# Mutations in a minibinder against isopropylmalate/homocitrate/citramalate synthase

The target is isopropylmalate/homocitrate/citramalate synthase from Oscillatoriales, or possibly one domain of it.

Target sequence: MELNDFLYPGYKYRGKATIENIAFDAKLQQFAQRINIIAGLHTGGKLSSQESYDRIKSSWKEVEVARQELGINKSR

Starting binder sequence: SLSPEEFFKKLYEKVSKFYEDNKDKLTEKDLKRAKKSIEFLGNTFDDLIEDIEEFSGDEELKESLSNIRDTGLEKLLQKVKEAIKKASQ

Predicted structure:
Amino acid sequence: MELNDFLYPGYKYRGKATIENIAFDAKLQQFAQRINIIAGLHTGGKLSSQESYDRIKSSWKEVEVARQELGINKSR
Amino acid sequence: SLSPEEFFKKLYEKVSKFYEDNKDKLTEKDLKRAKKSIEFLGNTFDDLIEDIEEFSGDEELKESLSNIRDTGLEKLLQKVKEAIKKASQ
């Protein structure tokens, strides 16, 4: 996987085409965008390391909620 | 660099295309799940708009994302709601 695939989320979705999986892909892509923003702010000195960690932790919790609400742990 | 507007516009187009391509295969239960997933996508747009507001302050981008949500997502949600209504008859 090239770094460009990671930096440009949403370029290509190749998983099973259910609407729940596409919605979860949306959340994963929003999560990736938020992590990129947080990393840039930390590098630029606008967020402390603790603030960055707390925001990443909160963002991961949102992914967990998405998985549960969309039923991602279920077989099709 | 990444454009959040372009990113979420394409993501929204993906969801819309999936629905249009598969709507004949979706049961009433599938449609209700689709409705819930589209509503979750709307919440994801709100989260992104909040991130931009807090970290970027780019009001033009915030407005653009809001317009995509209000015109694109709302129309798709209406289509799915109508499909649920027909399936329940």
């Amino acid at each position: 996987m090239e770094l460009n695939d990671f930096l440009y989320p949403g370029y290509k979705y190749r998983g099973k085409a259910t609407i729940e999986n596409i919605a979860f892909d949306a959340k994963l892509q929003q999560f990736a965008q938020r992590i990129n923003i947080i990393a840039g702010l930390h590098t630029g000195g606008k967020l402390s390391s603790q603030e960055s960690y707390d925001r990443i932790k909160s963002s991961w919790k949102e992914v967990e909620v998405a998985r549960q609400e969309l039923g991602i742990n279920k077989s099709r | 660099s990444l454009s959040p507007e372009e990113f979420f516009k394409k993501l929204y187009e993906k969801v819309s295309k999936f629905y249009e391509d598969n709507k004949d295969k979706l049961t009433e239960k599938d449609l209700k799940r689709a409705k819930k997933s589209i509503e979750f996508l709307g919440n994801t747009f709100d989260d992104l708009i909040e991130d931009i507001e807090e970290f970027s302050g780019d009001e033009e981008l915030k407005e653009s994302l809001s317009n995509i949500r209000d015109t694109g997502l709302e129309k798709l949600l209406q289509k799915v709601k109508e499909a649920i209504k027909k399936a329940s008859q």

All structures and effects described here come from computation, not from experiment.

1. The starting design has no reliable pose, so the contacts of its Leu11 and Phe55 are unknown. Do L11Y and F55Y together improve or worsen binding? They improve predicted binding greatly, and this variant becomes the running best. Tyr11, on the binder's first helix, lies against target Ile22, Asp25 and Ala26 and hydrogen-bonds to Asp25. Tyr55, on the second helix, covers target Ile37 and Leu41. The two rings may anchor the helices, though neither mutation can be credited alone.

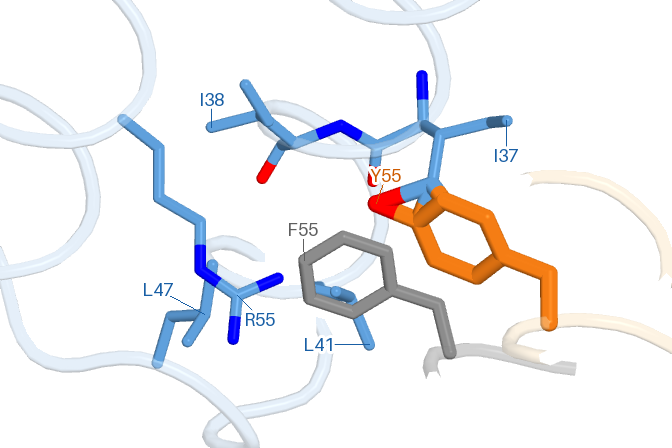
F55Y, with the old side chain in gray, the new one in orange, and target residues including Ile37, Leu41 and Arg55 in blue. The close-ups each come from a single predicted structure, whose polar contacts are dashed; the description keeps to bonds found in a majority of the models.

2. What's the likely effect of Y55D, which replaces the ring resting on target Ile37 and Leu41? Likely a large loss in binding. The model can no longer place the binder with confidence, perhaps because a short, charged aspartate cannot cover these hydrophobic side chains.

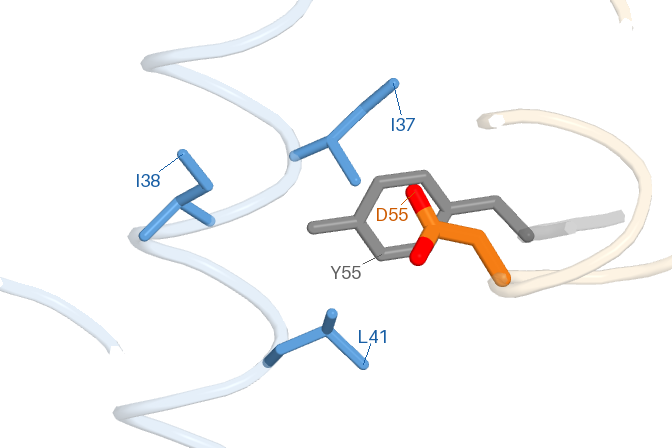
Y55D laid onto the earlier pose, beside target Ile37, Ile38 and Leu41.

3. Leu41, on the binder's second helix, only grazes target Ala26. Does the L41W variant bind more tightly than the running best? No; predicted binding is far weaker. No reliable pose emerges. A light contact need not mean spare room, and tryptophan may crowd either the interface or the binder's own core.

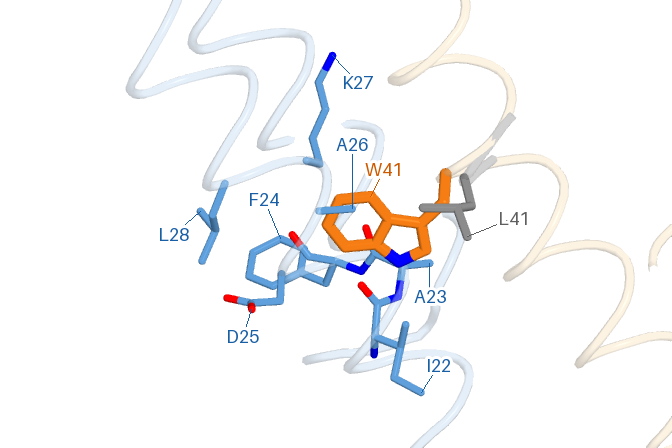
L41W superimposed on the earlier pose, with target residues Ile22 through Leu28.

4. Binder Ile38, also on the second helix, rests against target Ile19. Can you tell whether I38Q improves or worsens binding? It worsens predicted binding sharply. The binder's placement becomes uncertain, plausibly because a polar amide is a poor partner for the target's nonpolar isoleucine.

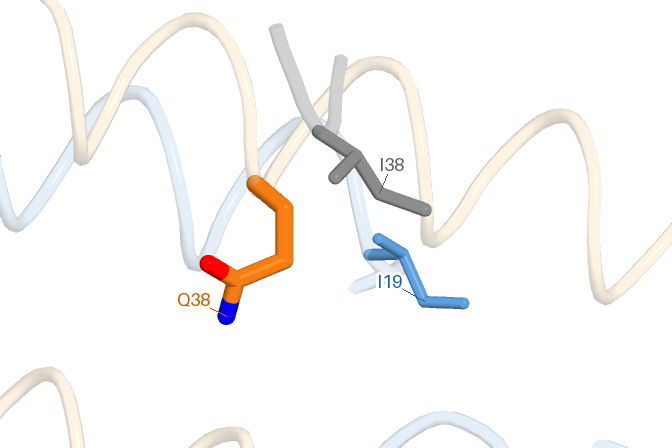
I38Q beside target Ile19.

5. Binder Leu41 brushes target Ala26, while Leu48, two turns along the same helix, meets target Gln30. What's the likely effect of L41V with L48S? Likely a large drop in binding. The variant has no dependable pose. Shrinking both leucines may remove packing that supports the helix or the interface, but their effects cannot be separated.

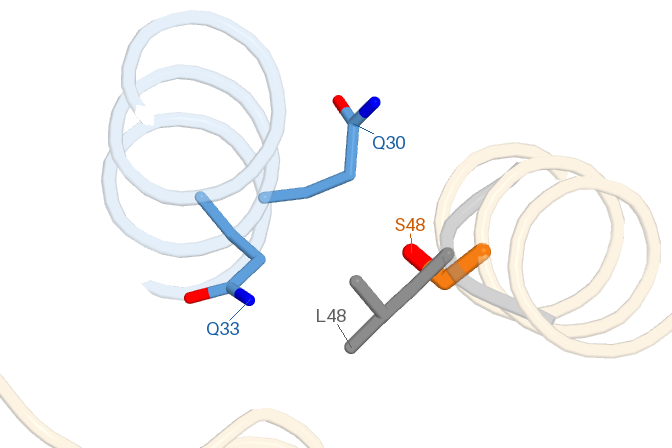
L48S laid onto the earlier pose, near target Gln30 and Gln33.

6. Lys25, on the binder's first helix, has no consistent contact with the target. Does the K25R variant bind more tightly than the running best? Yes, it is predicted to, and the mutation is carried forward. Arg25 lies against target Tyr13, while binder Tyr11 loses touch with target Ile22. Arginine's flat, charged end often pairs well with aromatic rings, which may account for the gain.

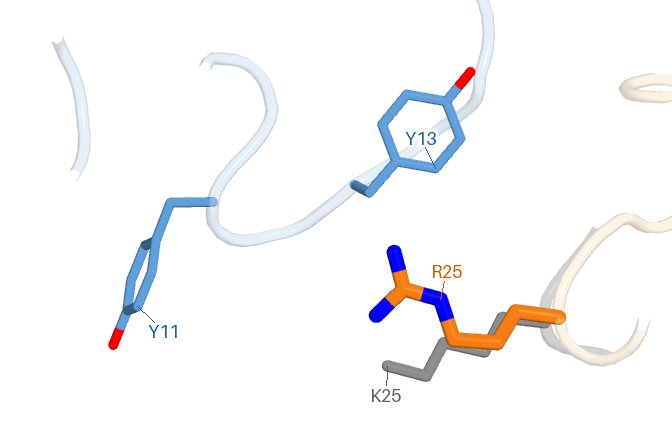
K25R near target Tyr11 and Tyr13.

7. Binder Arg25 touches target Tyr13, and binder Tyr55 now hydrogen-bonds to target Arg55 as well as covering Ile37 and Leu41. Do R25K and Y55Q improve or worsen binding? They make predicted binding much worse. Lys25 reaches target Tyr13 in this model, but Gln55 keeps only target Ile37. Binder Leu41 gains target Ala23, while binder Asp51 loses its hydrogen bond to target Gln30 and binder Glu54 its salt bridge to target Arg55. Removing the ring probably loosens this end of the helix, though undoing K25R may contribute.

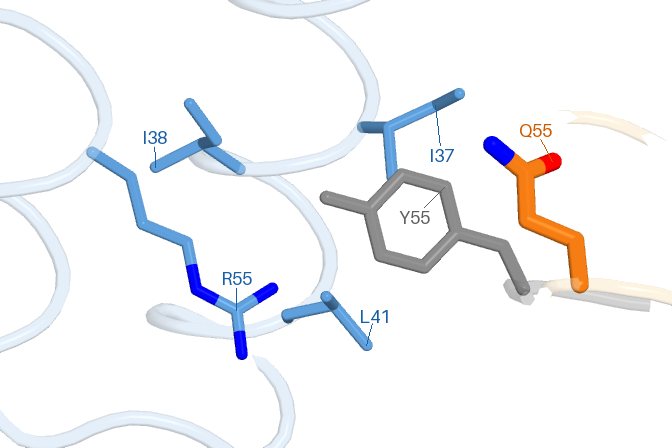
Y55Q with target Ile37, Ile38, Leu41 and Arg55.

8. Phe7, on the binder's first helix, sits against target Ala26 and Gln29, and binder Tyr55 engages target Ile37, Leu41 and Arg55. What's the likely effect of F7K with Y55E? Likely a loss in binding. Lys7 hardly reaches target Gln29, which binder Tyr11 now contacts, and Glu55 retains only target Ile37. Trading two rings for flexible, charged side chains probably thins the packing at both sites.

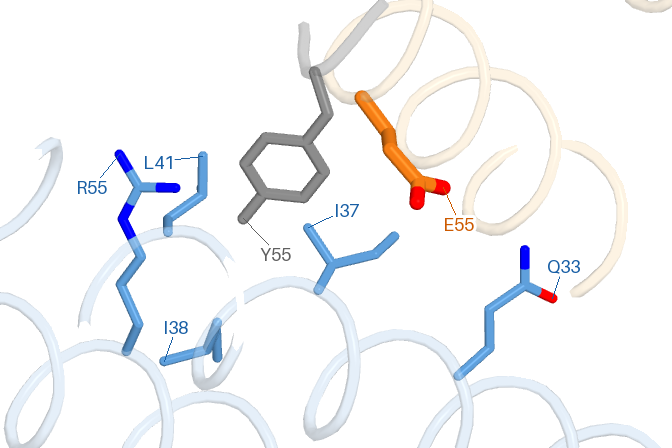
Y55E among target residues including Gln33, Ile37, Leu41 and Arg55.

9. Binder Tyr11 contacts target Asp25 and Ala26, and binder Tyr55 contacts target Ile37, Leu41 and Arg55. Does a variant with Y11V and Y55L bind more tightly than the running best? No; computed binding is much weaker. Val11 touches only target Ala26, and Leu55 keeps all three neighbors, but both hydrogen bonds disappear. Binder Val15, Lys36 and Thr44 lose target Ile22, Glu69 and Ala26, respectively, although binder Leu41 gains target Ala23. Hydrophobic contact alone seems insufficient to replace the pair of tyrosines.

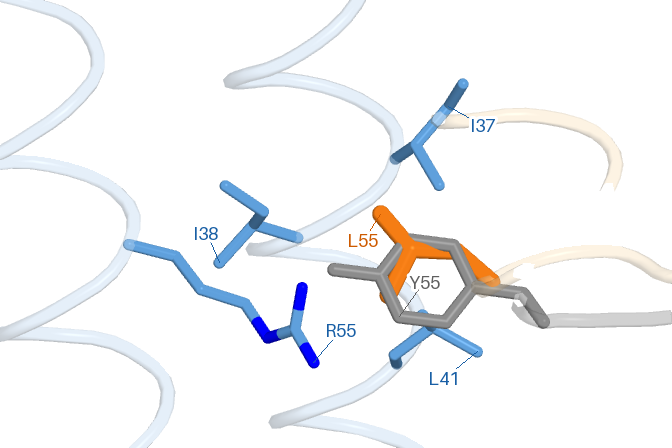
Y55L with target Ile37, Ile38, Leu41 and Arg55.

10. Asp47, on the binder's second helix, forms a salt bridge with target Lys27 but also lies near the like-charged target Glu62. Does D47L improve or worsen binding? It worsens predicted binding greatly. No trustworthy pose remains, suggesting that the salt bridge is worth more than any relief from repulsion, and that leucine suits this charged patch poorly.

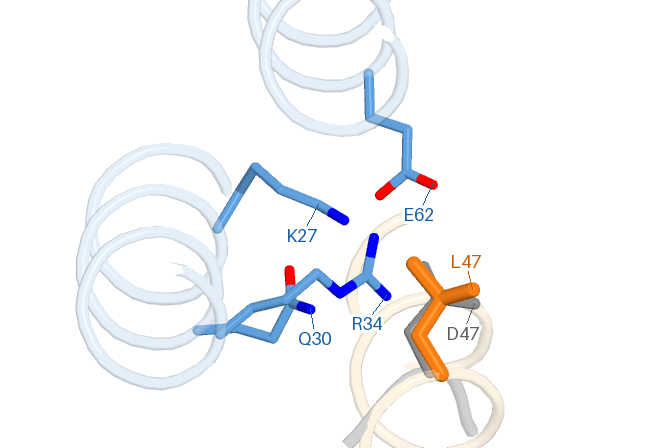
D47L laid onto the earlier pose, with target Lys27, Gln30, Arg34 and Glu62.

11. On the binder's second helix, Lys36 leans on target Glu69, and Tyr55 meets target Ile37, Leu41 and Arg55. What's the likely effect of K36H with Y55A? Likely a large loss in binding. His36 stays against target Glu69 and adds hydrogen bonds to its side chain and backbone. Ala55, however, makes no lasting contact, and binder Asp51 loses its bond to target Gln30. The missing ring probably outweighs anything histidine adds.

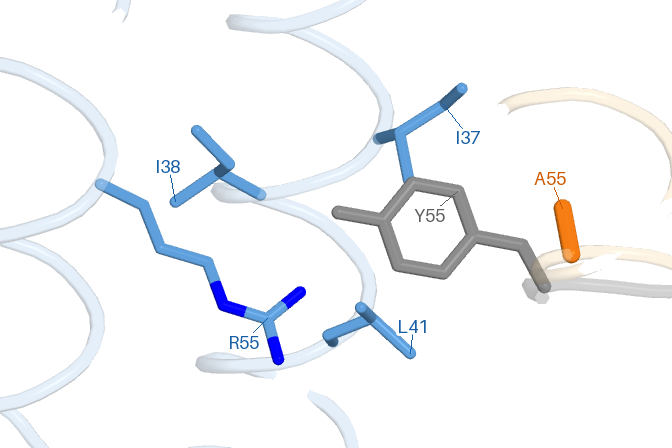
Y55A with target Ile37, Ile38, Leu41 and Arg55.

12. Asn22, on the binder's first helix, touches target Tyr13, while Thr44, on the second, nestles among target Ala26, Lys27 and Gln30. Does a variant with N22F and T44W bind more tightly than the running best? No; it is expected to bind far more weakly. Its pose is uncertain. Tryptophan may be too bulky for threonine's snug site, although N22F could also be responsible.

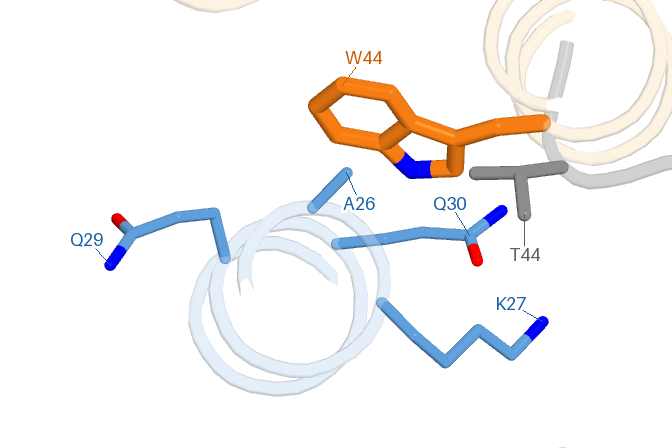
T44W beside target Ala26, Lys27, Gln29 and Gln30.

13. Phe18, on the binder's first helix, spreads across target Tyr13, Gly15, Thr18 and Ile19. Can you tell whether F18V improves or worsens binding? Neither; it looks neutral in the prediction, and the running best keeps Phe18. Val18 meets target Ala17 and Ile19, and binder Tyr11 regains target Ile22. A smaller hydrophobic residue that still reaches target Ile19 may be enough here.

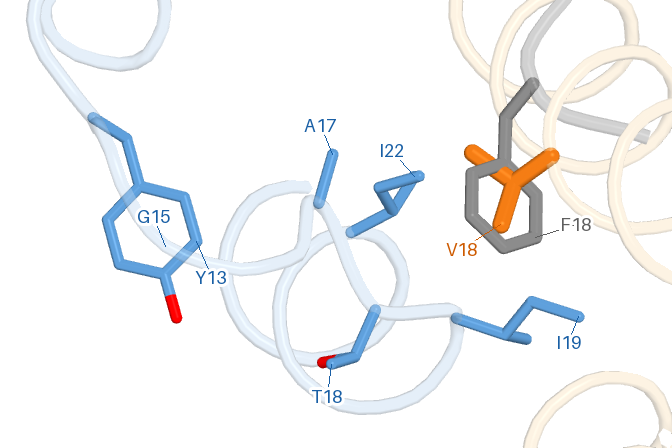
F18V among target residues including Tyr13, Ala17, Thr18 and Ile19.

14. Binder Asp47 pairs with target Lys27 near Glu62, and binder Tyr55 engages target Ile37, Leu41 and Arg55. What's the likely effect of D47E with Y55L? Likely a steep fall in binding. Glu47 keeps the salt bridge, remains near target Glu62 and hydrogen-bonds to target Gln30, while binder Asp51 loses its own bond there. Leu55 reaches only target Ile37. The lost tyrosine contacts are a plausible cause, but the longer acid is not tested alone.

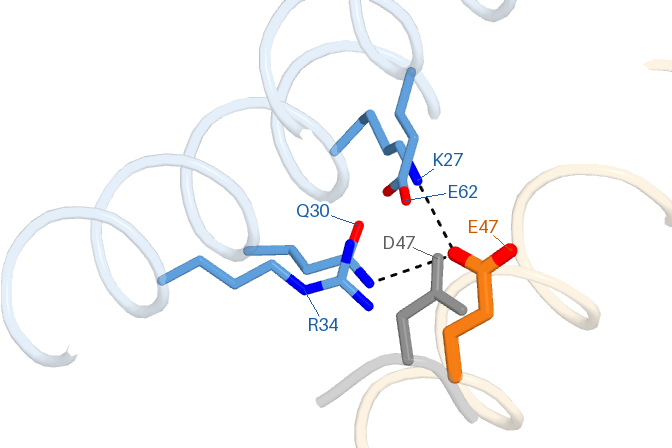
D47E with target Lys27, Gln30, Arg34 and Glu62.

15. Binder Phe7 rests on target Ala26 and Gln29, and binder Tyr11 on target Asp25 and Ala26. Does a variant with F7G and Y11N bind more tightly than the running best? No; modelled binding is weaker. Gly7 just brushes target Gln29, while Asn11 keeps the hydrogen bond to target Asp25 and touches Ile22. The pose shifts, bringing binder Pro4, Phe8 and Asp47 against target Gln33, Ala26 and Gln30, respectively, and breaking the salt bridge from binder Glu54 to target Arg55. The new contacts apparently fail to make up for that bridge and the two rings.

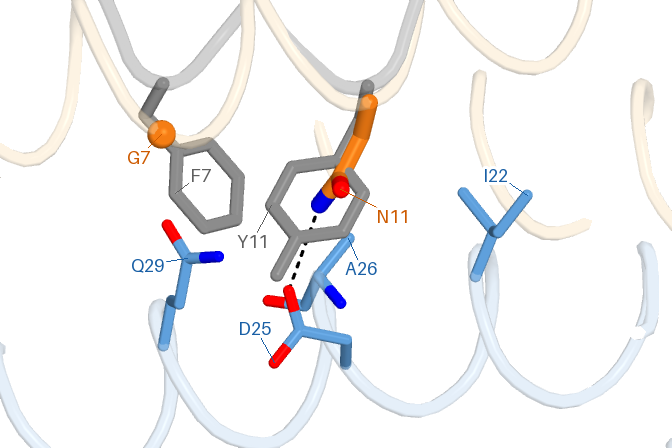
Y11N and F7G, with the old binder laid onto the new pose, near target Ile22, Asp25, Ala26 and Gln29.

16. On the binder's second helix, Ser37 touches target Ile19 and Glu20, and Phe40 touches target Lys27, Ala66, Glu69 and Leu70. Do S37A and F40V improve or worsen binding? They improve predicted binding, and both are kept. Ala37 now contacts only target Ile19, and Val40 only target Ala66 and Leu70. The contacts alone do not explain the gain. Alanine may steady the helix, or valine may fit the nonpolar patch more easily, but neither mutation is isolated.

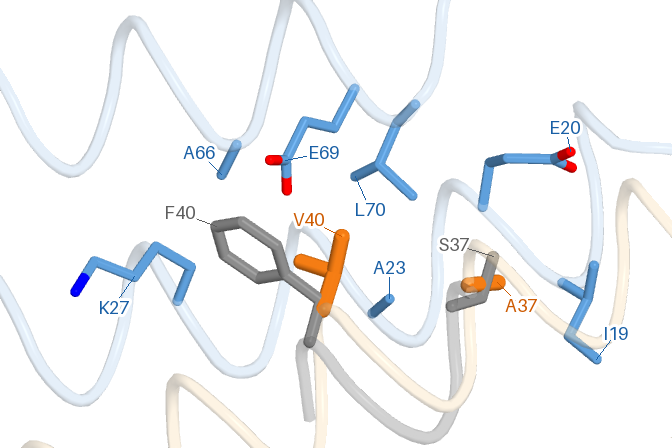
F40V and S37A among target residues including Ile19, Glu20, Ala66 and Leu70.

The best design overall carries L11Y, K25R, S37A, F40V and F55Y. It has a confidently modelled interface and is predicted to bind far better than the start.

Final binder sequence: SLSPEEFFKKYYEKVSKFYEDNKDRLTEKDLKRAKKAIEVLGNTFDDLIEDIEEYSGDEELKESLSNIRDTGLEKLLQKVKEAIKKASQ

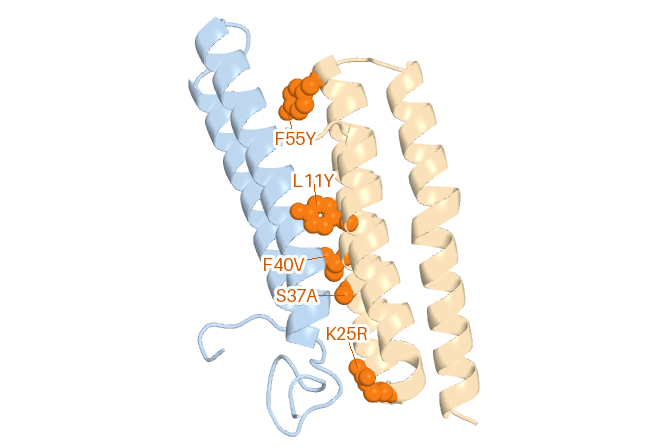
The whole final complex, with the target in pale blue, the binder in pale orange and side chains that differ from the start as orange spheres.

The predictions favor a binder that presents two helices, each bearing a tyrosine. Tyr55 covers target Ile37 and Leu41 and bonds to Arg55, while Tyr11 rests on target Ala26 and bonds to Asp25. Every variant replacing either fares worse, although most carry a second mutation. Acidic residues suit binder positions 47, 51 and 54, opposite target Lys27, Arg34 and Arg55.

Elsewhere on the binder, the predictions favor nonpolar side chains at 15, 18, 37 and 38, around target Ile19, with either phenylalanine or valine acceptable at 18. Phe7, Thr44 and Leu48 line the target's surface from Ala26 to Gln30, and compact Ala37 and Val40 are favored as a pair. Arginine is preferred to lysine at 25, though its contact with target Tyr13 is not evident in the final model. The changes to avoid are tryptophan at 41, glutamine at 38 and leucine at 47 and, less certainly, added bulk at 22 and 44, shortened side chains at 41 and 48, and loss of the ring at 7.